The target is a DUF4440 domain-containing protein from Acidobacteriota.

Target sequence: MAATCPTNQSKEENTLVQAEQTWAKALEKHDSDVVSCLMAEEFQDTDSNGELHDRTQALAHIPQRPAYSNRLENVRARVYGDFAFVRGLNKVVDSSGKLLAQVRFTDMFVYRDGRWQAVAGQETLVTKKAP

Starting minibinder: MRELLDLPTEEIRRRLKEAAEANGEEFDDDKVFEFLRSLYEEAKRRGDEEEAEEIRLIILRLILKFSR

Predicted structure:
């Protein structure tokens, strides 16, 4: 077993908001073990290019990720028993702090095995003029 | 650069990797982004706005691939 995943997580909305922050930080650190705990086996994400990635593909991208930071804003969760969705804005910045892209996301989670696990993600590019 | 924009994003990345390696450079995704940014800046300095926009779109495609 590579990593021990969280268990006994609360079902409060803030727990999901923190899950998104944890996810963003783990991507920046290339921490595949942390991200693997956030993704259900059936996880699929549609990125802003319109391309679908399953869990295996998403995890494989993590070691290859360039040195970008995900700065999340306005992250809001709604919880419906064992289901939740989370919306937010991801400001992607480079190491000098230059804004590279803004991406709105909607992520669907299920509560399973004592933790929130993402089952689907949809990303939409916010279109603005390039600097 | 225009011809790259019609390709799936992973194929764009693969071709850029091959071009870097053919130039004797070790492939590294951060270095590919640095190279593309330098090409963008050069196009802007030349006033070649069409080339600059094509490069910008390629950079954006790659950024968006790695958002997750």
């Amino acid at each position: 077993m590579a990593a021990t995943c969280p268990t006994n997580q609360s079902k409060e909305e803030n727990t999901l908001v923190q899950a998104e922050q944890t996810w963003a930080k783990a991507l920046e650190k290339h921490d595949s073990d942390v991200v693997s705990c956030l993704m259900a086996e059936e996880f699929q994400d549609t990125d802003s290019n319109g391309e679908l990635h399953d869990r295996t593909q998403a995890l494989a991208h993590i070691p290859q990720r360039p040195a970008y930071s995900n700065r999340l804003e306005n992250v809001r969760a709604r919880v419906y028993g064992d289901f939740a969705f989370v919306r937010g804005l991801n400001k992607v910045v480079d190491s000098s702090g230059k804004l590279l892209a803004q991406v709105r996301f909607t992520d669907m989670f299920v509560y399973r095995d004592g933790r929130w696990q993402a089952v689907a993600g949809q990303e939409t590019l916010v279109t603005k003029k390039a600097p | 650069m225009r011809e790259l924009l019609d390709l799936p994003t992973e194929e764009i990345r693969r071709r850029l990797k091959e071009a870097a390696e053919a130039n004797g450079e070790e492939f590294d995704d951060d270095k590919v982004f640095e190279f593309l940014r330098s090409l963008y800046e050069e196009a802007k300095r030349r006033g070649d706005e069409e080339e600059a926009e094509e490069i910008r779109l390629i950079i954006l495609r790659l950024i968006l691939k790695f958002s997750r």

All structures and effects of substitutions here are computed predictions, not measurements.

Problem 1. Binder Pro8 grazes target Glu51, Phe33 rests on target Pro66, and Phe66 lies against target His61 and Gln64 through Pro66. Are alanine, valine and isoleucine in their respective places likely to make the binder stickier?

Solution. No, likely less sticky. No reliable pose emerges. Losing aromatic packing may be responsible, but the substitutions cannot be judged separately.

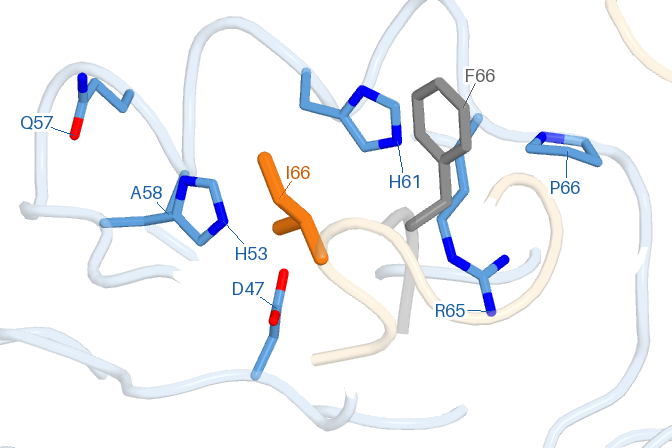
Isoleucine (orange) in place of Phe66 (gray), with target His61, Arg65 and Pro66 (blue). In every panel, a dashed line is a polar contact in that particular model; only those that persist from model to model count as bonds in the text.

Problem 2. Leu64, in the binder's last helix, touches target Ser48, Asn49 and Leu125. Might a variant with phenylalanine there bind more poorly?

Solution. No; it is predicted to bind better and becomes the template, the design that further substitutions build on. The ring keeps those neighbors and reaches target Asp47, perhaps filling the site more fully, although binder Thr9 loses its hydrogen bonds.

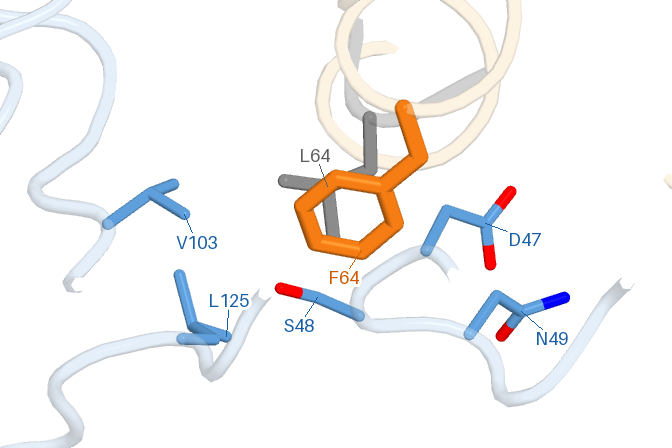
Phenylalanine in place of Leu64, with target Asp47, Ser48, Asn49 and Leu125.

Problem 3. Ser67, in the binder's tail, hydrogen-bonds to target Glu123. Is proline in its place an improvement or a regression?

Solution. A large predicted regression, with no dependable pose. Proline removes the hydroxyl and restricts the backbone, either of which could unseat the tail.

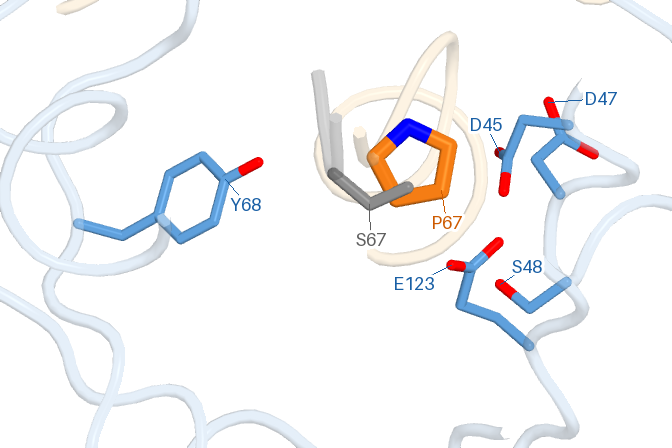
Proline in place of Ser67, with target Asp45 and Glu123.

Problem 4. Binder Leu60 touches target Leu125, Arg61 has no stable partner, and Arg68 lies against target Trp23 while forming salt bridges to Asp45, Asp107 and Glu123. Would methionines in place of Leu60 and Arg61, with lysine in place of Arg68, mature affinity?

Solution. No, predicted affinity erodes sharply, and the binder's placement becomes uncertain. Lysine may not span the acids as arginine does, though the methionines could also be responsible.

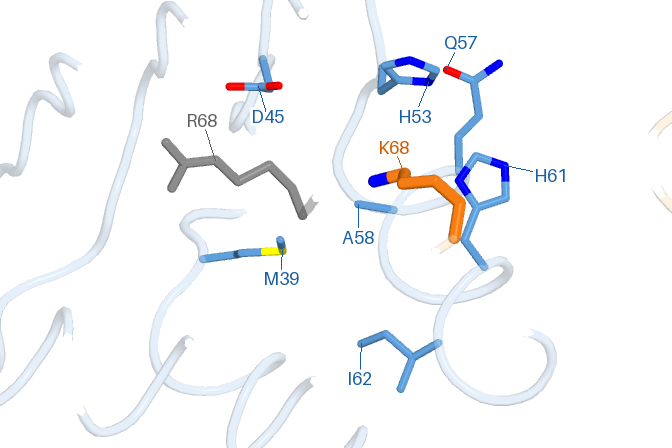
Lysine in place of Arg68, overlaid on the template's pose, with target Met39, Asp45 and His61.

Problem 5. Binder Ile63 nestles against target Val92 and Leu100, with a backbone hydrogen bond to Tyr68. Is threonine in its place likely to make the binder stickier?

Solution. No, it is predicted to be far less sticky, and no convincing pose forms. A hydroxyl probably suits this greasy patch poorly.

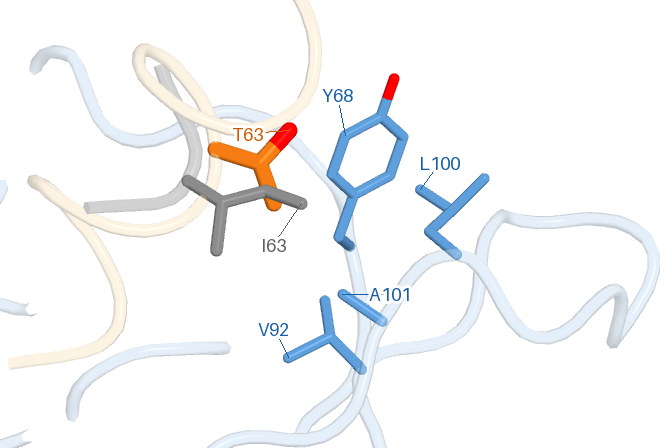
Threonine in place of Ile63, with target Tyr68, Val92 and Leu100.

Problem 6. Binder Lys65 meets target His61 through packing and a backbone hydrogen bond. Might a variant with tyrosine there bind more poorly?

Solution. No; much better binding is expected, and this becomes the template. Tyrosine keeps those contacts, adds a side-chain hydrogen bond to target His61 and reaches His53. Binder Thr9 also regains its hydrogen bonds. A ring with a polar tip plausibly complements the histidines.

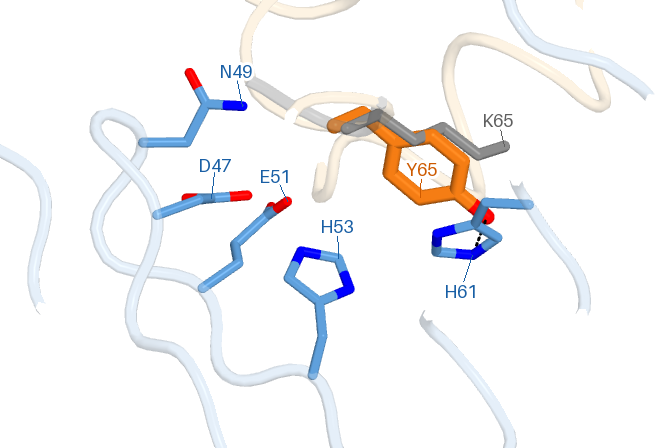
Tyrosine in place of Lys65, with target His53 and His61.

Problem 7. Phe33, in the binder's third helix, leans on target Pro66 and Tyr68. Is valine in its place, alone this time, an improvement or a regression?

Solution. A large predicted regression. Valine only brushes target Tyr68, which loses its hydrogen bond to binder Ile63's backbone. The shorter side chain apparently cannot reach across the gap.

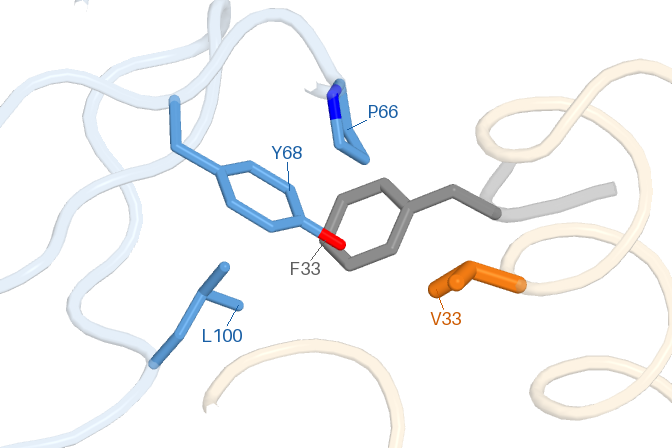
Valine in place of Phe33, with target Pro66 and Tyr68.

Problem 8. Binder Ile63 now contacts target Tyr68 and Leu100. Would valine in its place mature affinity?

Solution. No, predicted affinity stays about flat, and the template stands. Valine keeps the packing and backbone bond with target Tyr68, while binder Leu60 takes over the contact with target Leu100. Since valine resembles threonine in shape, threonine's drawback was probably polarity.

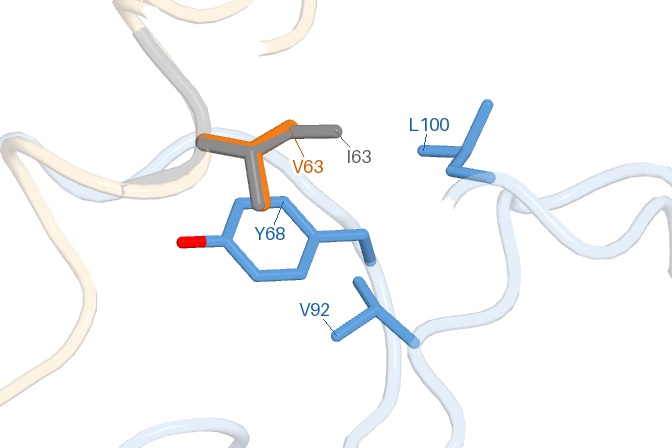
Valine in place of Ile63, with target Tyr68, Val92 and Leu100.

Problem 9. Binder Leu60 only skims target Asn49, Leu100 and Ala101. Is phenylalanine in its place likely to make the binder stickier?

Solution. No, it is expected to be less sticky. The ring settles against target Ala101 and Leu125, but binder Arg61 loses a hydrogen bond to target Asn49. The added bulk may disturb its neighbor.

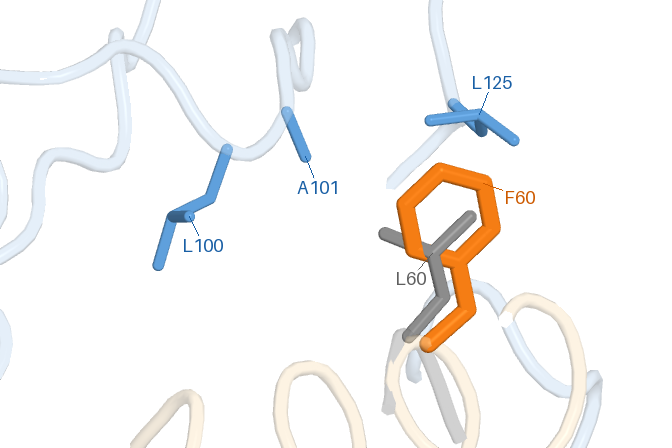
Phenylalanine in place of Leu60, with target Ala101 and Leu125.

Problem 10. Thr9, in the binder's second helix, hydrogen-bonds to target Asn49 and Glu51. Might a variant with arginine there bind more poorly?

Solution. Yes, much poorer binding is expected. Arginine bonds to target Gln64 instead of pairing with Glu51, and contacts shift elsewhere. It seems too long to reproduce threonine's close-range bonds.

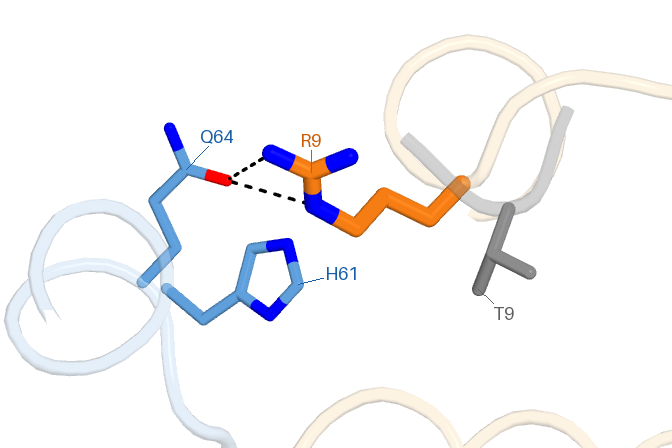
Arginine in place of Thr9, the old binder overlaid on the new pose, with target His61 and Gln64.

Problem 11. Binder Ile63 still sits against target Tyr68 and Leu100. Is arginine in its place an improvement or a regression?

Solution. A large predicted regression, without a trustworthy pose. Burying a charge in this nonpolar patch is probably costly.

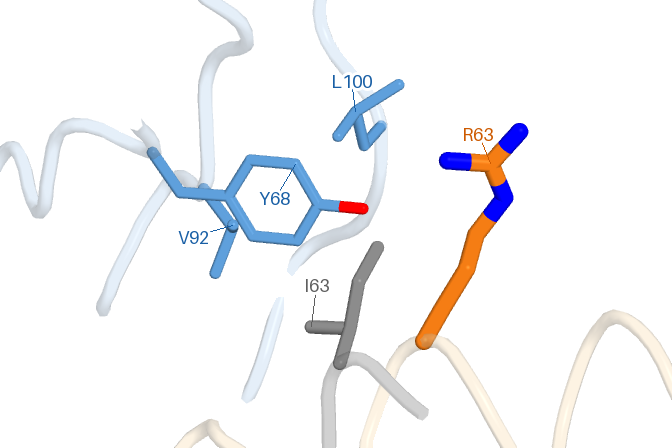
Arginine in place of Ile63, with target Tyr68, Val92 and Leu100.

Problem 12. The binder's terminal Arg68 touches target Trp23 and pairs with Asp45, Asp107 and Glu123. Would leucine in its place mature affinity?

Solution. No, modelled affinity erodes greatly. Leucine contacts target Trp23 and Leu27, but the salt bridges vanish, as does binder Ser67's hydrogen bond. Hydrophobic contact apparently cannot replace charge pairing here.

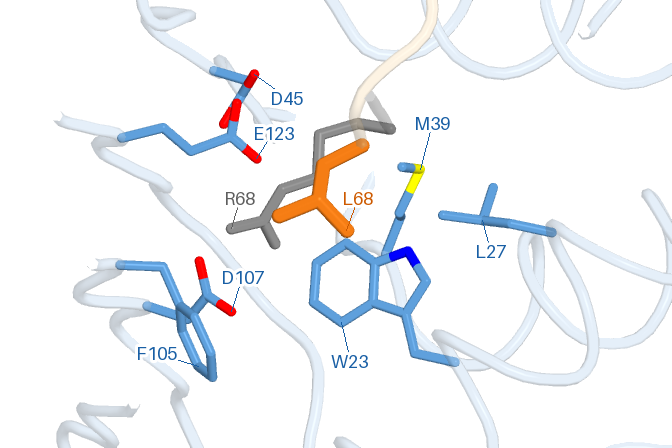
Leucine in place of Arg68, with target Trp23, Leu27, Asp45, Asp107 and Glu123.

Problem 13. Binder Arg37 forms a salt bridge with target Asp94, Glu54 makes no lasting contact, and Ile63 touches target Tyr68 and Leu100. Are lysine, alanine and valine in their respective places likely to make the binder stickier?

Solution. No, predicted binding is essentially unchanged, so the template stays. Binder Lys37 scarcely reaches target Asp94, Val63 retains target Tyr68, and binder Phe66 gains a backbone bond to that tyrosine. Small gains and losses may cancel.

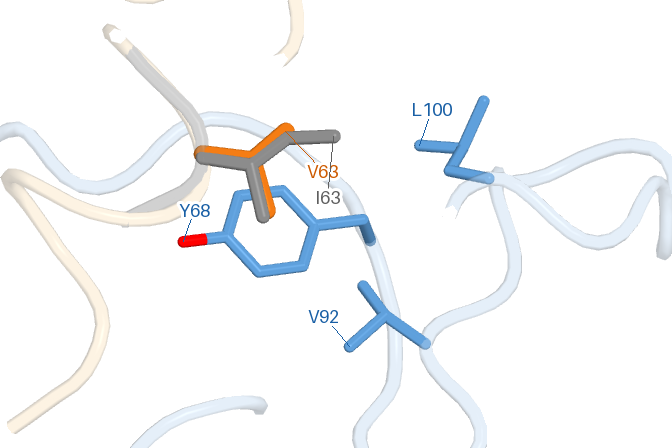
Valine in place of Ile63, with target Tyr68, Val92 and Leu100.

Problem 14. Binder Asp30 hydrogen-bonds to target Ala67's backbone, Arg37 pairs with target Asp94, and Ile63 meets target Tyr68 and Leu100. Might a variant with serine, lysine and valine in their respective places bind more poorly?

Solution. No; better binding is predicted, and all three enter the template. Binder Ser30 lightly touches target Gln64 through Pro66, Lys37 keeps the salt bridge, and Val63 and Phe66 both make backbone bonds to target Tyr68. Comparison with the previous variant hints at serine, but position 54 differs too, and the contacts offer no clear explanation.

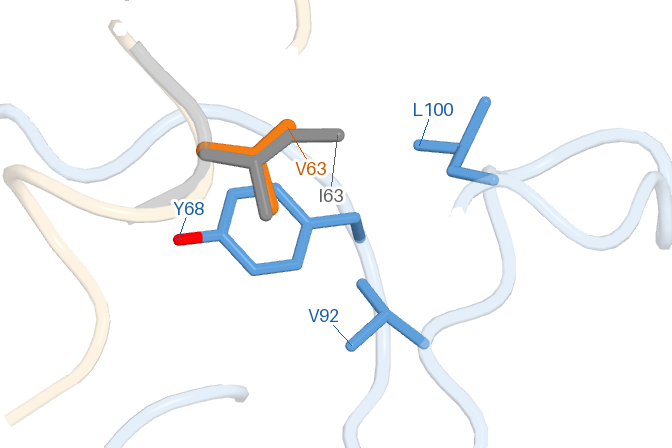
Valine in place of Ile63, with target Tyr68, Val92 and Leu100.

Problem 15. Binder Thr9 still hydrogen-bonds to target Asn49 and Glu51. Is valine in its place an improvement or a regression?

Solution. A large predicted regression. Valine finds no stable partner, and binder Arg61 loses a hydrogen bond to target Asn49. With shape nearly preserved, the missing hydroxyl is the likely cause.

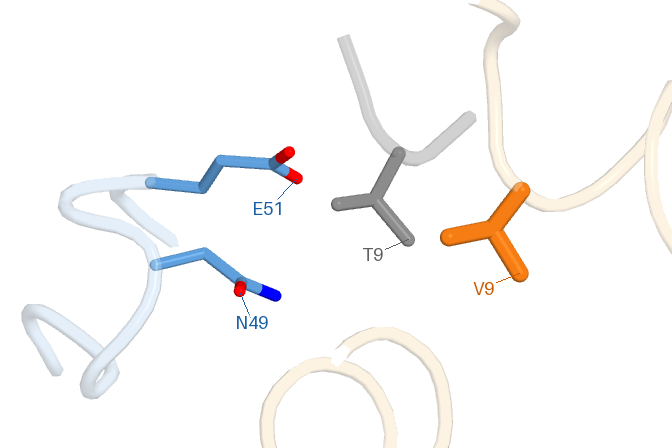
Valine in place of Thr9, with target Asn49 and Glu51.

Problem 16. Binder Phe64 lies among target Ser48, Asn49, Ala101, Val103 and Leu125; binder Tyr65 engages target His53 and His61; and binder Ser67 bonds to target Glu123. Would asparagine, threonine and asparagine in their respective places mature affinity?

Solution. No, computed affinity falls steeply. Binder Asn64 and Thr65 hydrogen-bond to target Asn49, and Asn67 to target Tyr68 and Asn70. These bonds seemingly cannot repay the lost ring packing and Glu123 contact, though no single substitution can be blamed.

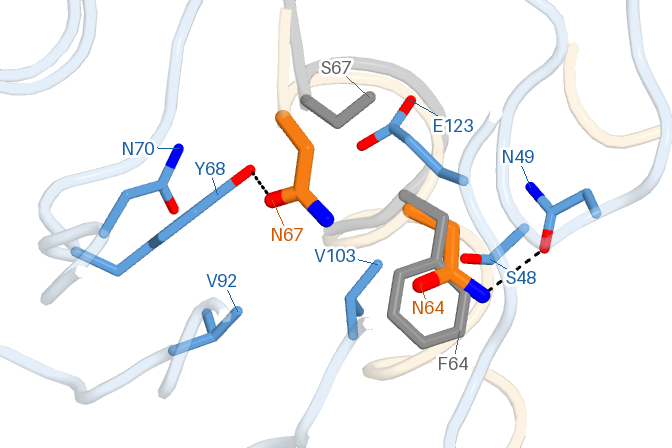
Asparagines in place of Phe64 and Ser67, with target Asn49, Tyr68, Asn70 and Glu123.

Problem 17. Arg46, in the binder's third helix, has no consistent contact with the target. Is glutamate in its place likely to make the binder stickier?

Solution. No, predicted binding is about the same, and the template stands. Glutamate makes no lasting contact either, which probably explains why reversing the charge matters little.

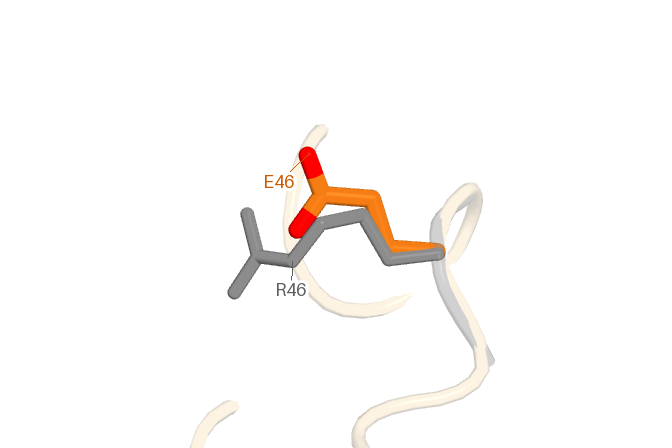
Glutamate in place of Arg46, with no target residue close enough to draw.

The best design overall is the variant from Problem 14, predicted to bind far better than the start and with a confidently modelled interface. It carries serine in place of Asp30, lysine in place of Arg37, valine in place of Ile63, phenylalanine in place of Leu64 and tyrosine in place of Lys65.

Final sequence: MRELLDLPTEEIRRRLKEAAEANGEEFDDSKVFEFLKSLYEEAKRRGDEEEAEEIRLIILRLVFYFSR

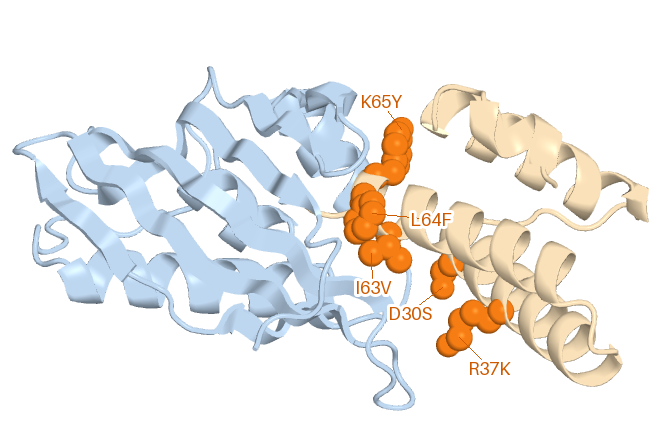
The final complex, target pale blue and binder pale orange, with substituted side chains as orange spheres.

The predictions favor an interface carried by the binder's last helix and tail: isoleucine or valine at 63 against target Tyr68, phenylalanine at 64 beside target Val103 and Leu125, and tyrosine at 65 against target His53 and His61. They favor keeping Ser67 for target Glu123 and Arg68 for the target's acidic cluster. Binder Phe66 also sits in the interface, though its contribution is never isolated.

Elsewhere on the binder, they favor Thr9's hydroxyl by target Asn49 and Glu51, and Phe33's ring on target Pro66, while either arginine or lysine at 37 can pair with target Asp94. They disfavor polar or charged residues at binder position 63, phenylalanine at 60, proline at 67, valine at 33, arginine or valine at 9, and trading Arg68's charge for hydrophobic contact.